An arginine stands out on one face of the target, a DUF6968 family protein from Xanthomonadaceae. It sits on a strand just beyond a short acidic loop, so opposite charges lie close together.

Target: MNENQEHVLKRTLKAGSTIVIVTINKPSEDGGDFRCQYTIDDGESRRVSYAMGMDSVQAMQLAMKKIGVDLISLGKKIGNPINWLEDDSEGSGF

Starting antibody Fv: VH: QVQLVQSGAEVKKPGASVKVSCKASGYTFTSYLIHWVRQAPGQGLEWMGWINPNSGRTNYAQKFQGRVTMTRDTSISTAYMELSRLRSDDTAVYYCARLSFRIGGDYYRVFDYWGQGTLVTVSS VL: DIQMTQSPSSLSASVGDRVTITCRASQSVLNYLNWYQQKPGKAPKLLIYAANKLQSGVPSRFSGSGSGTDFTLTISSLQPEDFATYYCQQELTYPWTFGQGTKVEIK

A model of the two together, with the target as the first chain:
């Protein structure tokens, strides 16, 4: 059973008219540390990445920071900034 | 009813180009990516890339970068795949396929409708 | 690139047999794995998505299992219309890759 696939956090974002979906998996043990995997999906492609932390909380915190950086880069590729909330929102909340 | 209809079989010499068409009907053409997948005789399926019919944006497998061009004409709901500098190992059936999402805990990508395939034979 | 390797390459079985086809990925694809059926002269048809979810209209004798690198397609009771080649395909990352196929022949 894919436990990490069943316990995801999700945020739906927009870059202009493009819908971008972020999912975050439950952190899991990886060689004495924790691995927090995430995806960013712009409808054309899926980016799969992760962050490592000393515990599950740190792994998730670092994954969220890494997601923030990845979303800025994706917004530049799309040609529109990525926003979470409607109108005048200045960011993805990551 | 969703349908993808491809152009007819072609015979080409090495060094030539081929352009295969894929006409969509029964759905909003600009709302779904069109992927191209080929199958050499007696072989498996090989992903070539996709085009976004709304924007014209493309993504090509590295193997075909520089030889493949995917385009579309939204006025006739038709996608095109052109492969240049053909070699004998480009002999294959070329498929167009519509990308769709399936819902679960994630969004999953599937090819829900395929064209009938276009045989391209490259021989001396 | 993620290589997908199917086993066996071909098999013969009788109507009513249980058929098992395996697919191994060279690195984890999580559950982003599809199964397609292709009959001679026809385009592929989707059977299973997300490793184990049955596509609408596909008979319940088909099932999928596995995650990560090892996946299985099972036909619980083979029918004459199941003569075909079966392909696994990962959709985790580009380039999307297919297994080489498993040809199922009816005795």
């Amino acid at each position: 059973m894919n436990e990490n696939q069943e316990h995801v956090l999700k945020r739906t974002l927009k870059a202009g008219s493009t819908i971008v979906i972020v999912t975050i998996n439950k952190p899991s043990e990886d060689g004495g540390d924790f691995r927090c995997q995430y995806t960013i999906d712009d409808g054309e492609s899926r980016r799969v990445s992760y962050a490592m932390g000393m515990d599950s909380v740190q792994a998730m915190q670092l994954a969220m920071k890494k997601i923030g950086v990845d979303l800025i880069s994706l917004g530049k590729k799309i040609g529109n900034p990525i926003n979470w909330l409607e109108d005048d929102s200045e960011g993805s909340g990551f | 009813q969703v349908q993808l209809v491809q152009s007819g079989a072609e015979v080409k010499k090495p060094g030539a180009s081929v352009k295969v068409s894929c006409k969509a009907s029964g759905y909003t053409f600009t709302s779904y990516l069109i992927h191209w997948v080929r199958q050499a005789p007696g072989q498996g399926l090989e992903w070539m890339g996709w085009i976004n019919p709304n924007s014209g944006r493309t993504n090509y497998a590295q193997k075909f970068q520089g030889r493949v061009t995917m385009t579309r004409d939204t006025s006739i709901s038709t996608a095109y795949m052109e492969l240049s500098r053909l070699r004998s190992d480009d002999t294959a059936v070329y498929y167009c396929a519509r990308l769709s999402f399936r819902i679960g805990g994630d969004y999953y990508r599937v090819f829900d409708y395929w064209g009938q395939g276009t045989l391209v034979t490259v021989s001396s | 690139d993620i290589q997908m390797t199917q086993s066996p390459s071909s098999l013969s079985a009788s109507v009513g047999d249980r058929v098992t086809i395996t697919c191994r990925a060279s690195q984890s694809v999580l559950n982003y794995l599809n199964w397609y059926q292709q009959k001679p002269g026809k385009a592929p048809k989707l059977l299973i998505y997300a490793a184990n979810k049955l596509q609408s209209g596909v008979p319940s004798r088909f099932s999928g299992s596995g995650s990560g690198t090892d996946f299985t397609l099972t036909i619980s009771s083979l029918q004459p219309e199941d003569f075909a080649t079966y392909y696994c395909q990962q959709e985790l990352t580009y380039p999307w890759t297919f297994g080489q196929g498993t040809k199922v022949e009816i005795k």

All structures and effects here come from computer prediction, judged at the interface, and none is measured. Numbering runs sequentially along each chain. Each variant is compared with the parent, the best design so far.

## Variant 1

The edits are heavy-chain Y107->E + light-chain Y32->W, in CDR-H3 and CDR-L1. The starting antibody has no reliable placement on the target, so its residues have no known partners. This pair is expected to hurt. Trading one ring for an acid and enlarging another leaves the placement unresolved.

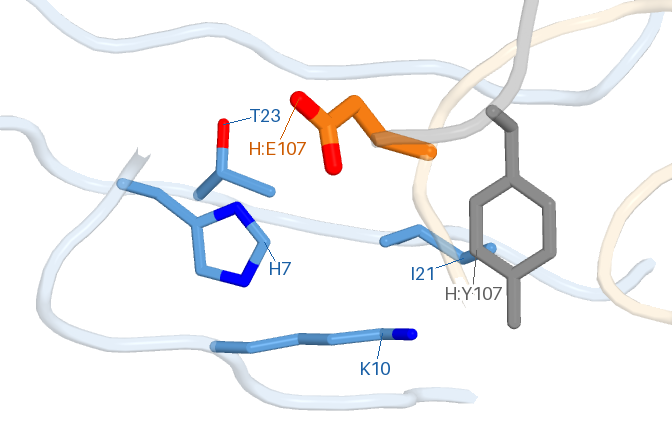
Heavy-chain Y107->E with target H7, K10, I21 and T23; the old side chain is gray, the new one orange and the target's residues blue. Dashes in these pictures mark polar contacts in a single prediction; some don't hold up in repeat predictions, and the text doesn't count them.

## Variant 2

Heavy-chain R57->M + light-chain Y94->G removes a positive charge from CDR-H2 and a ring from CDR-L3. The result is expected to hurt, and no dependable contacts emerge to explain why.

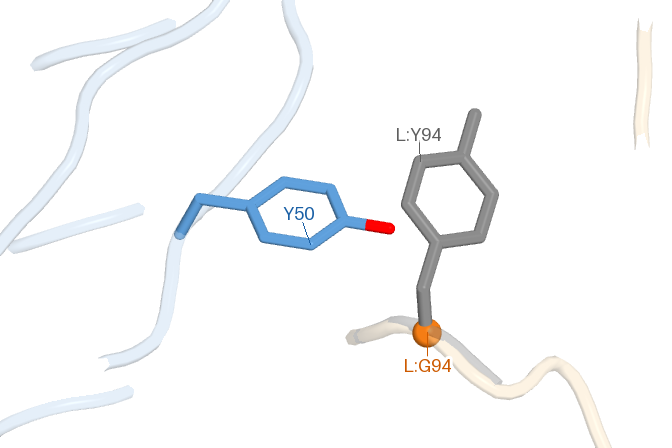
Light-chain Y94->G with target Y50, the parent overlaid on the variant's pose.

## Variant 3

Heavy-chain L33->K + Y108->N puts a charge in CDR-H1 and an amide in CDR-H3. Replacing these two largely hydrophobic side chains is expected to hurt. The pose stays uncertain.

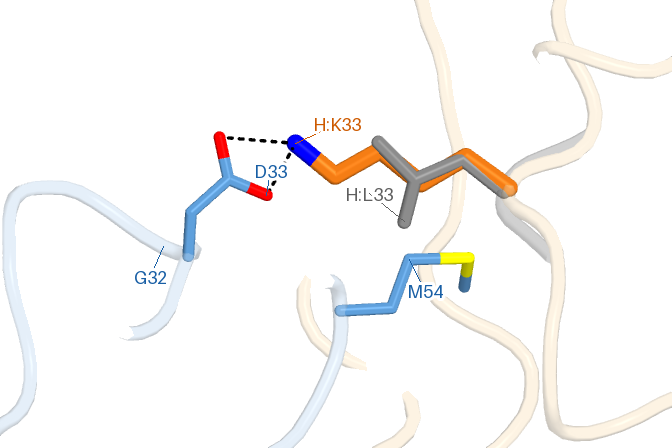
Heavy-chain L33->K with target G32, D33 and M54, the parent overlaid on the variant's pose.

## Variant 4

Heavy-chain N52->Y + light-chain Y32->W + light-chain L92->E adds bulk to CDR-H2 and CDR-L1 and an acid to CDR-L3. Together they are expected to hurt, again without a defined interface.

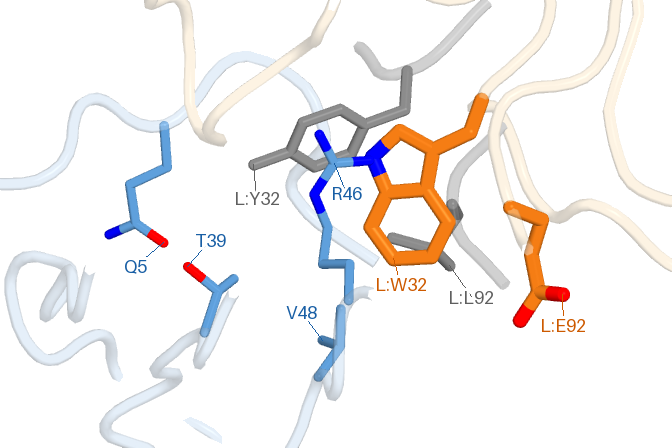
Light-chain Y32->W + L92->E with target Q5, T39, R46 and V48.

## Variant 5

Heavy-chain D106->H + light-chain Y32->M swaps a CDR-H3 acid for an imidazole and a CDR-L1 ring for a flexible side chain. The combination is expected to hurt, for reasons the uncertain structure cannot reveal.

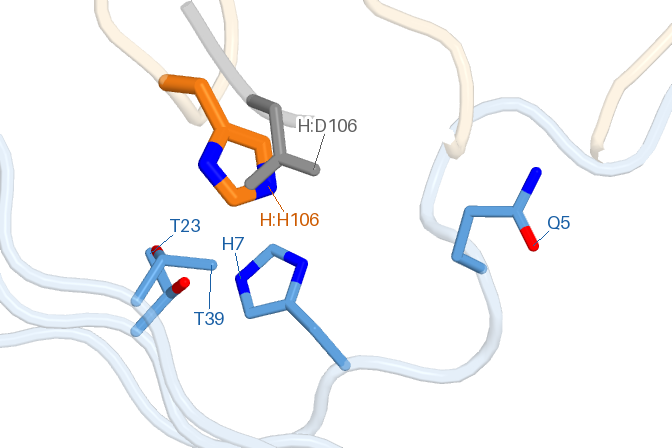
Heavy-chain D106->H with target Q5, H7, T23 and T39.

## Variant 6

Light-chain L92->G + Y94->M strips one side chain from CDR-L3 and slims another. This is expected to hurt. Glycine may loosen the loop, but there is no trustworthy pose to check against.

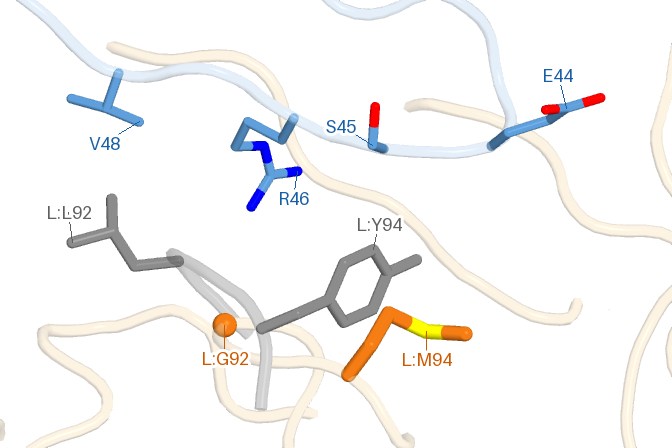
Light-chain L92->G + Y94->M with target E44, S45, R46 and V48.

## Variant 7

Heavy-chain W50->Y + light-chain Y32->D shrinks a CDR-H2 ring and makes CDR-L1 more acidic. These edits are expected to hurt, and the antibody still finds no definite seat.

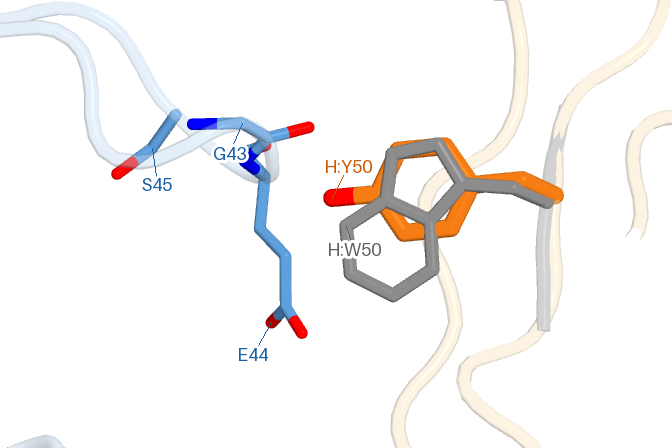
Heavy-chain W50->Y with target G43, E44 and S45, the parent overlaid on the variant's pose.

## Variant 8

Heavy-chain D106->S + light-chain Y32->M + light-chain L92->Y drops a charge, removes a ring from CDR-L1 and adds one to CDR-L3. The trio is expected to hurt. Its placement is also unclear, and the starting design remains the parent.

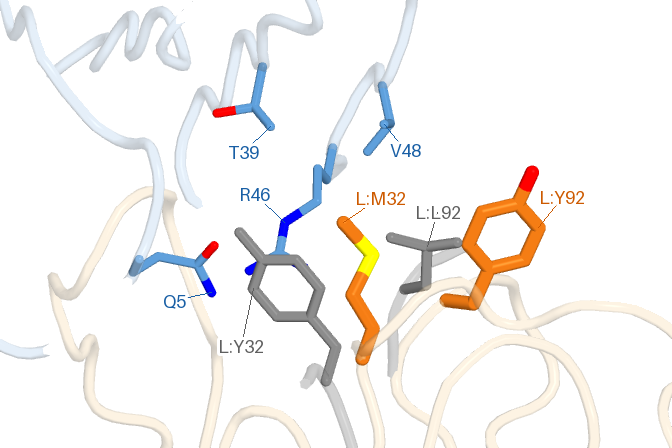
Light-chain Y32->M + L92->Y with target Q5, T39, R46 and V48.

## Variant 9

Heavy-chain S31->D + heavy-chain R109->Y + light-chain L92->F puts an acid in CDR-H1 and a ring in each CDR3, at positions with no established partners. The set is expected to help and becomes the parent.

A definite pose now appears. Heavy-chain Y109 hydrogen-bonds to target D41 and lies against target R46, while light-chain F92 rests on target V48. Heavy-chain D31 makes no lasting contact. Tyrosine plausibly suits this spot because its hydroxyl serves the acid while its ring accommodates the arginine, which another arginine could repel. No edit is tested alone, however.

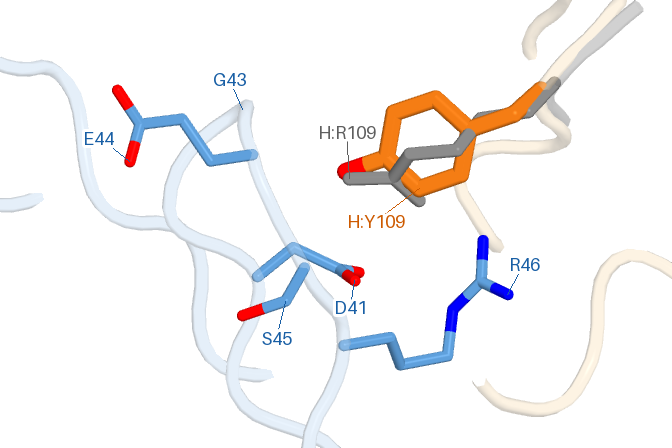
Heavy-chain R109->Y with target D41, G43, E44, S45 and R46.

## Variant 10

Heavy-chain G105->N + Y108->D + Y109->N reworks CDR-H3. In the parent, the G105 backbone hydrogen-bonds to target H7, Y108 grazes target Q5 and R46, and Y109 engages target D41 and R46. The change is expected to hurt greatly, and the pose dissolves. Asparagine may be too short to replace Y109, and losing glycine could strain the loop.

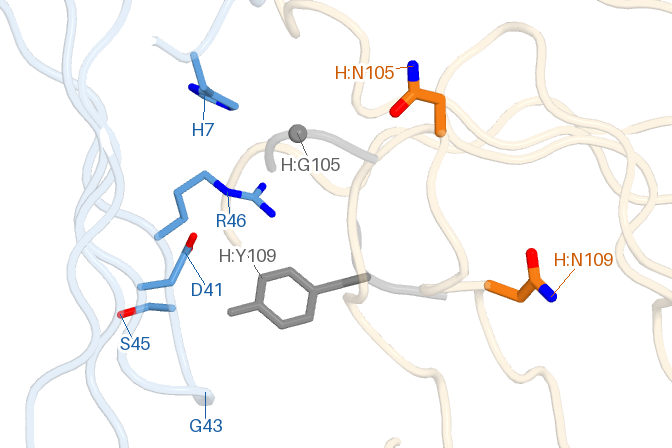
Heavy-chain Y109->N + G105->N, overlaid on the parent's pose, with target H7, D41 and R46.

## Variant 11

Heavy-chain W50->N + R57->N alters two partners of target E44: W50 lies against it, and R57 forms a salt bridge with it while sitting near the like-charged target K77. The pair is expected to hurt, and placement becomes unreliable. Losing both cover and countercharge for E44 probably outweighs any relief from repulsion.

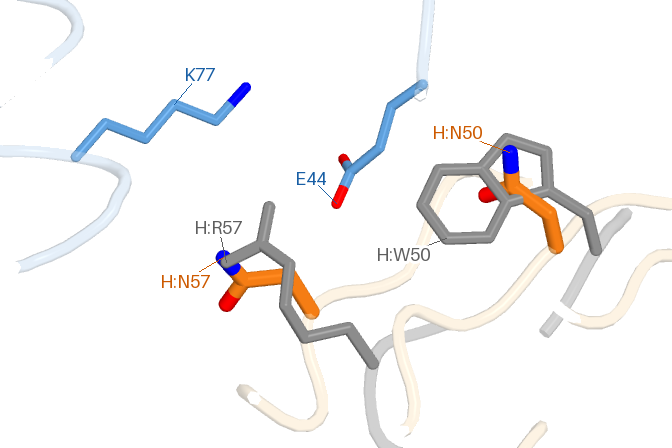
Heavy-chain W50->N + R57->N with target E44 and K77.

## Variant 12

The edits are heavy-chain L33->F + N52->A + Y107->H. L33 touches target E44 and N52 hydrogen-bonds to it; Y107 rests on target I21, with its backbone bonded to target R46. This variant is expected to hurt badly and has no clear pose. Alanine cannot replace the amide's hydrogen bond, phenylalanine may crowd E44, and histidine offers I21 less hydrophobic surface.

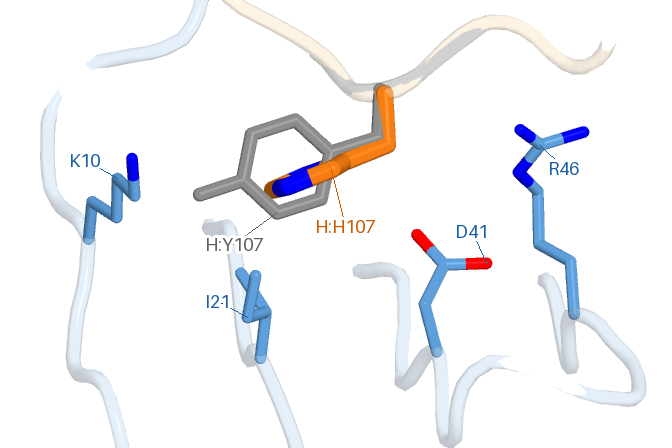
Heavy-chain Y107->H, overlaid on the parent's pose, with target K10, I21, D41 and R46.

## Variant 13

Heavy-chain Y109->M + light-chain Y32->W replaces two tyrosines that lie against target R46, the first also bonded to target D41. These edits are expected to hurt severely, leaving no defined interface. Methionine lacks both ring and hydroxyl, and tryptophan may be too bulky beside the arginine.

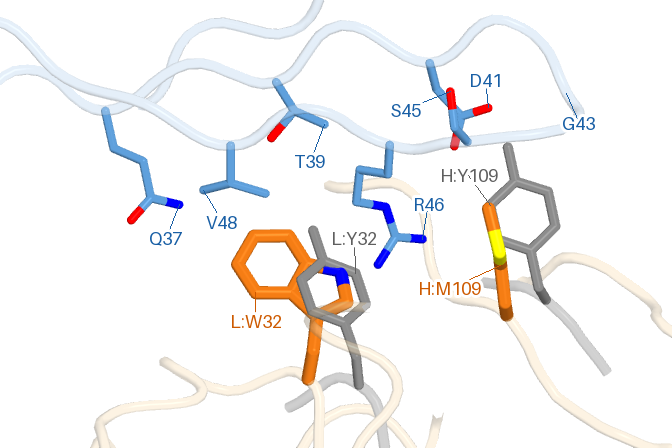
Heavy-chain Y109->M + light-chain Y32->W with target T39, D41, R46 and V48.

## Variant 14

Heavy-chain D106->E + light-chain N31->D changes an acid that sits near the like-charged target D41 and a CDR-L1 amide that touches target Q5. The pair is expected to help, and both edits carry forward.

Heavy-chain E106 hydrogen-bonds to target H7 and forms a salt bridge with target K10, while light-chain D31 has no steady partner. The extra methylene likely carries the charge away from D41 toward better neighbors, although the two edits are not separated.

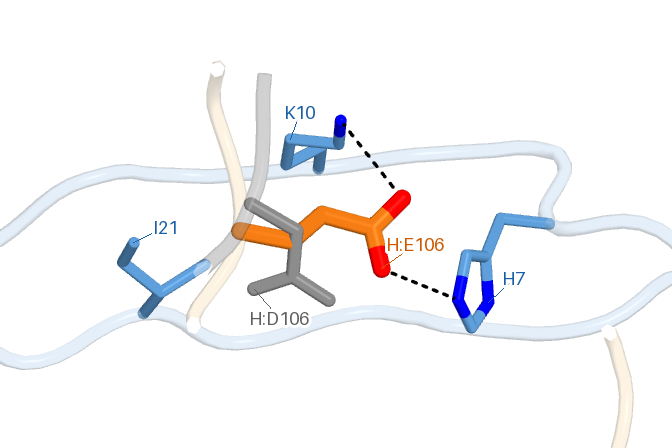
Heavy-chain D106->E with target H7, K10 and I21, the parent overlaid on the variant's pose.

## Variant 15

In heavy-chain N52->T + F101->L + G105->A, the old N52 hydrogen-bonds to target E44, F101 brushes target G43, and G105 skims target K10 and I21. Modest as they look, the substitutions are expected to hurt greatly, and the pose is lost. Threonine may not reach E44, or CDR-H3 may need a backbone shape that favors glycine.

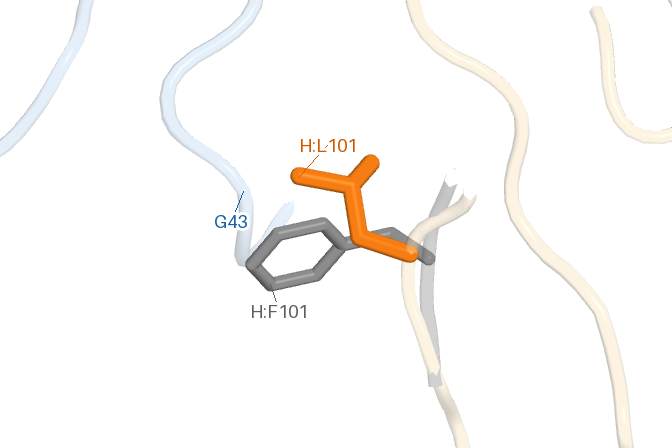
Heavy-chain F101->L, overlaid on the parent's pose, with target G43.

## Variant 16

Heavy-chain F101->V + light-chain Y32->H shrinks one residue that brushes target G43 and another that lies against target R46. This is expected to help greatly, making it the new parent.

Light-chain H32 keeps the contact with R46 and adds a hydrogen bond; heavy-chain V101 still only grazes G43. Light-chain F92 gains contact with target T39, and light-chain T93 with target V48. Meanwhile, heavy-chain E106 loses its salt bridge to target K10, and light-chain Y94 its bond to the target E44 backbone. A compact ring that accepts a hydrogen bond may seat R46 better, though the valine could also contribute.

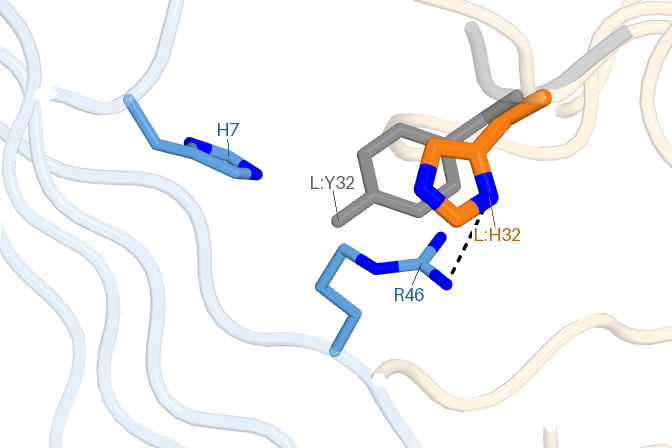
Light-chain Y32->H with target H7 and R46.

## Variant 17

Heavy-chain L33->A + V110->I trims a residue touching target E44 and enlarges a CDR-H3 residue with no regular target contact. The pair is expected to hurt.

Neither new side chain holds a contact. Heavy-chain Y109 now touches E44 and hydrogen-bonds to its backbone, but this apparently fails to make up for the missing leucine or for any disturbance from isoleucine.

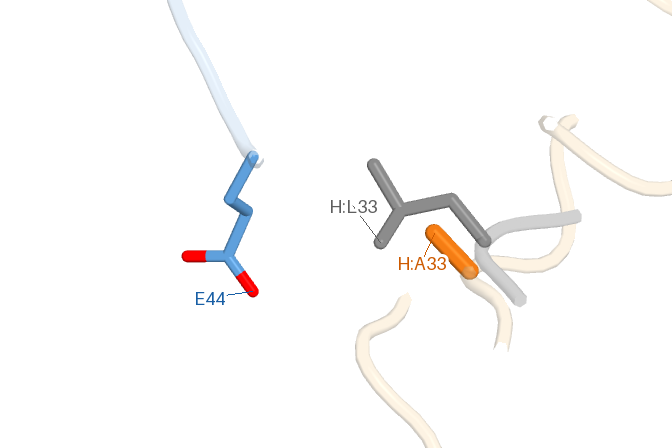
Heavy-chain L33->A with target E44.

## Variant 18

The edits are heavy-chain R57->Y + heavy-chain Y109->D + light-chain S28->N. R57 forms a salt bridge with target E44. Y109 hydrogen-bonds to target D41 and the G43 backbone and lies against both residues and R46, while S28, in CDR-L1, just reaches target Q5. The combination is expected to hurt heavily, and no reliable pose survives. E44 loses its countercharge, and the new aspartate would probably repel D41.

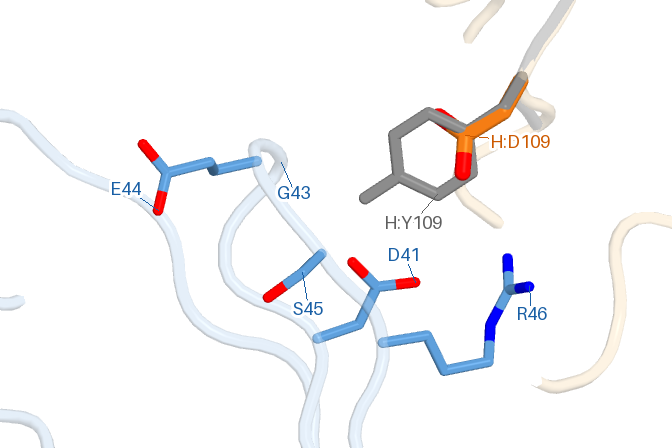
Heavy-chain Y109->D, overlaid on the parent's pose, with target D41, G43, E44 and R46.

## What the target wants

Variant 16 is the best design, predicted to be far better than the start, with a moderately confident interface. It carries heavy-chain S31->D + F101->V + D106->E + R109->Y and light-chain N31->D + Y32->H + L92->F.

Final design: VH: QVQLVQSGAEVKKPGASVKVSCKASGYTFTDYLIHWVRQAPGQGLEWMGWINPNSGRTNYAQKFQGRVTMTRDTSISTAYMELSRLRSDDTAVYYCARLSVRIGGEYYYVFDYWGQGTLVTVSS VL: DIQMTQSPSSLSASVGDRVTITCRASQSVLDHLNWYQQKPGKAPKLLIYAANKLQSGVPSRFSGSGSGTDFTLTISSLQPEDFATYYCQQEFTYPWTFGQGTKVEIK

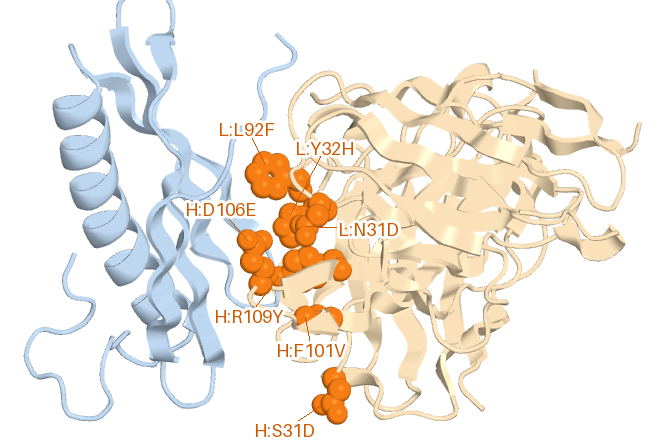
The final complex, target pale blue and binder pale orange, with side chains that differ from the start as orange spheres.

The predictions favor surrounding target R46 with rings and hydrogen-bond acceptors: heavy-chain Y109, light-chain H32 and F92, and a salt bridge from light-chain E91. Y109 also offers a hydroxyl to target D41, and F92 covers target T39 and V48.

For target E44, they favor hydrophobic walls from heavy-chain L33 and W50, an amide at N52 and a positive charge at R57. Heavy-chain Y107 supplies a broad ring for target I19 and I21, E106 a long acid for target H7, and G105 a backbone bond to target K10.

They disfavor replacing heavy-chain Y109 with a nonaromatic residue, adding a side chain at heavy-chain G105, putting tryptophan at light-chain position 32, or stripping E44 of its partners. Every variant combines edits, so each preference for a single position remains an inference.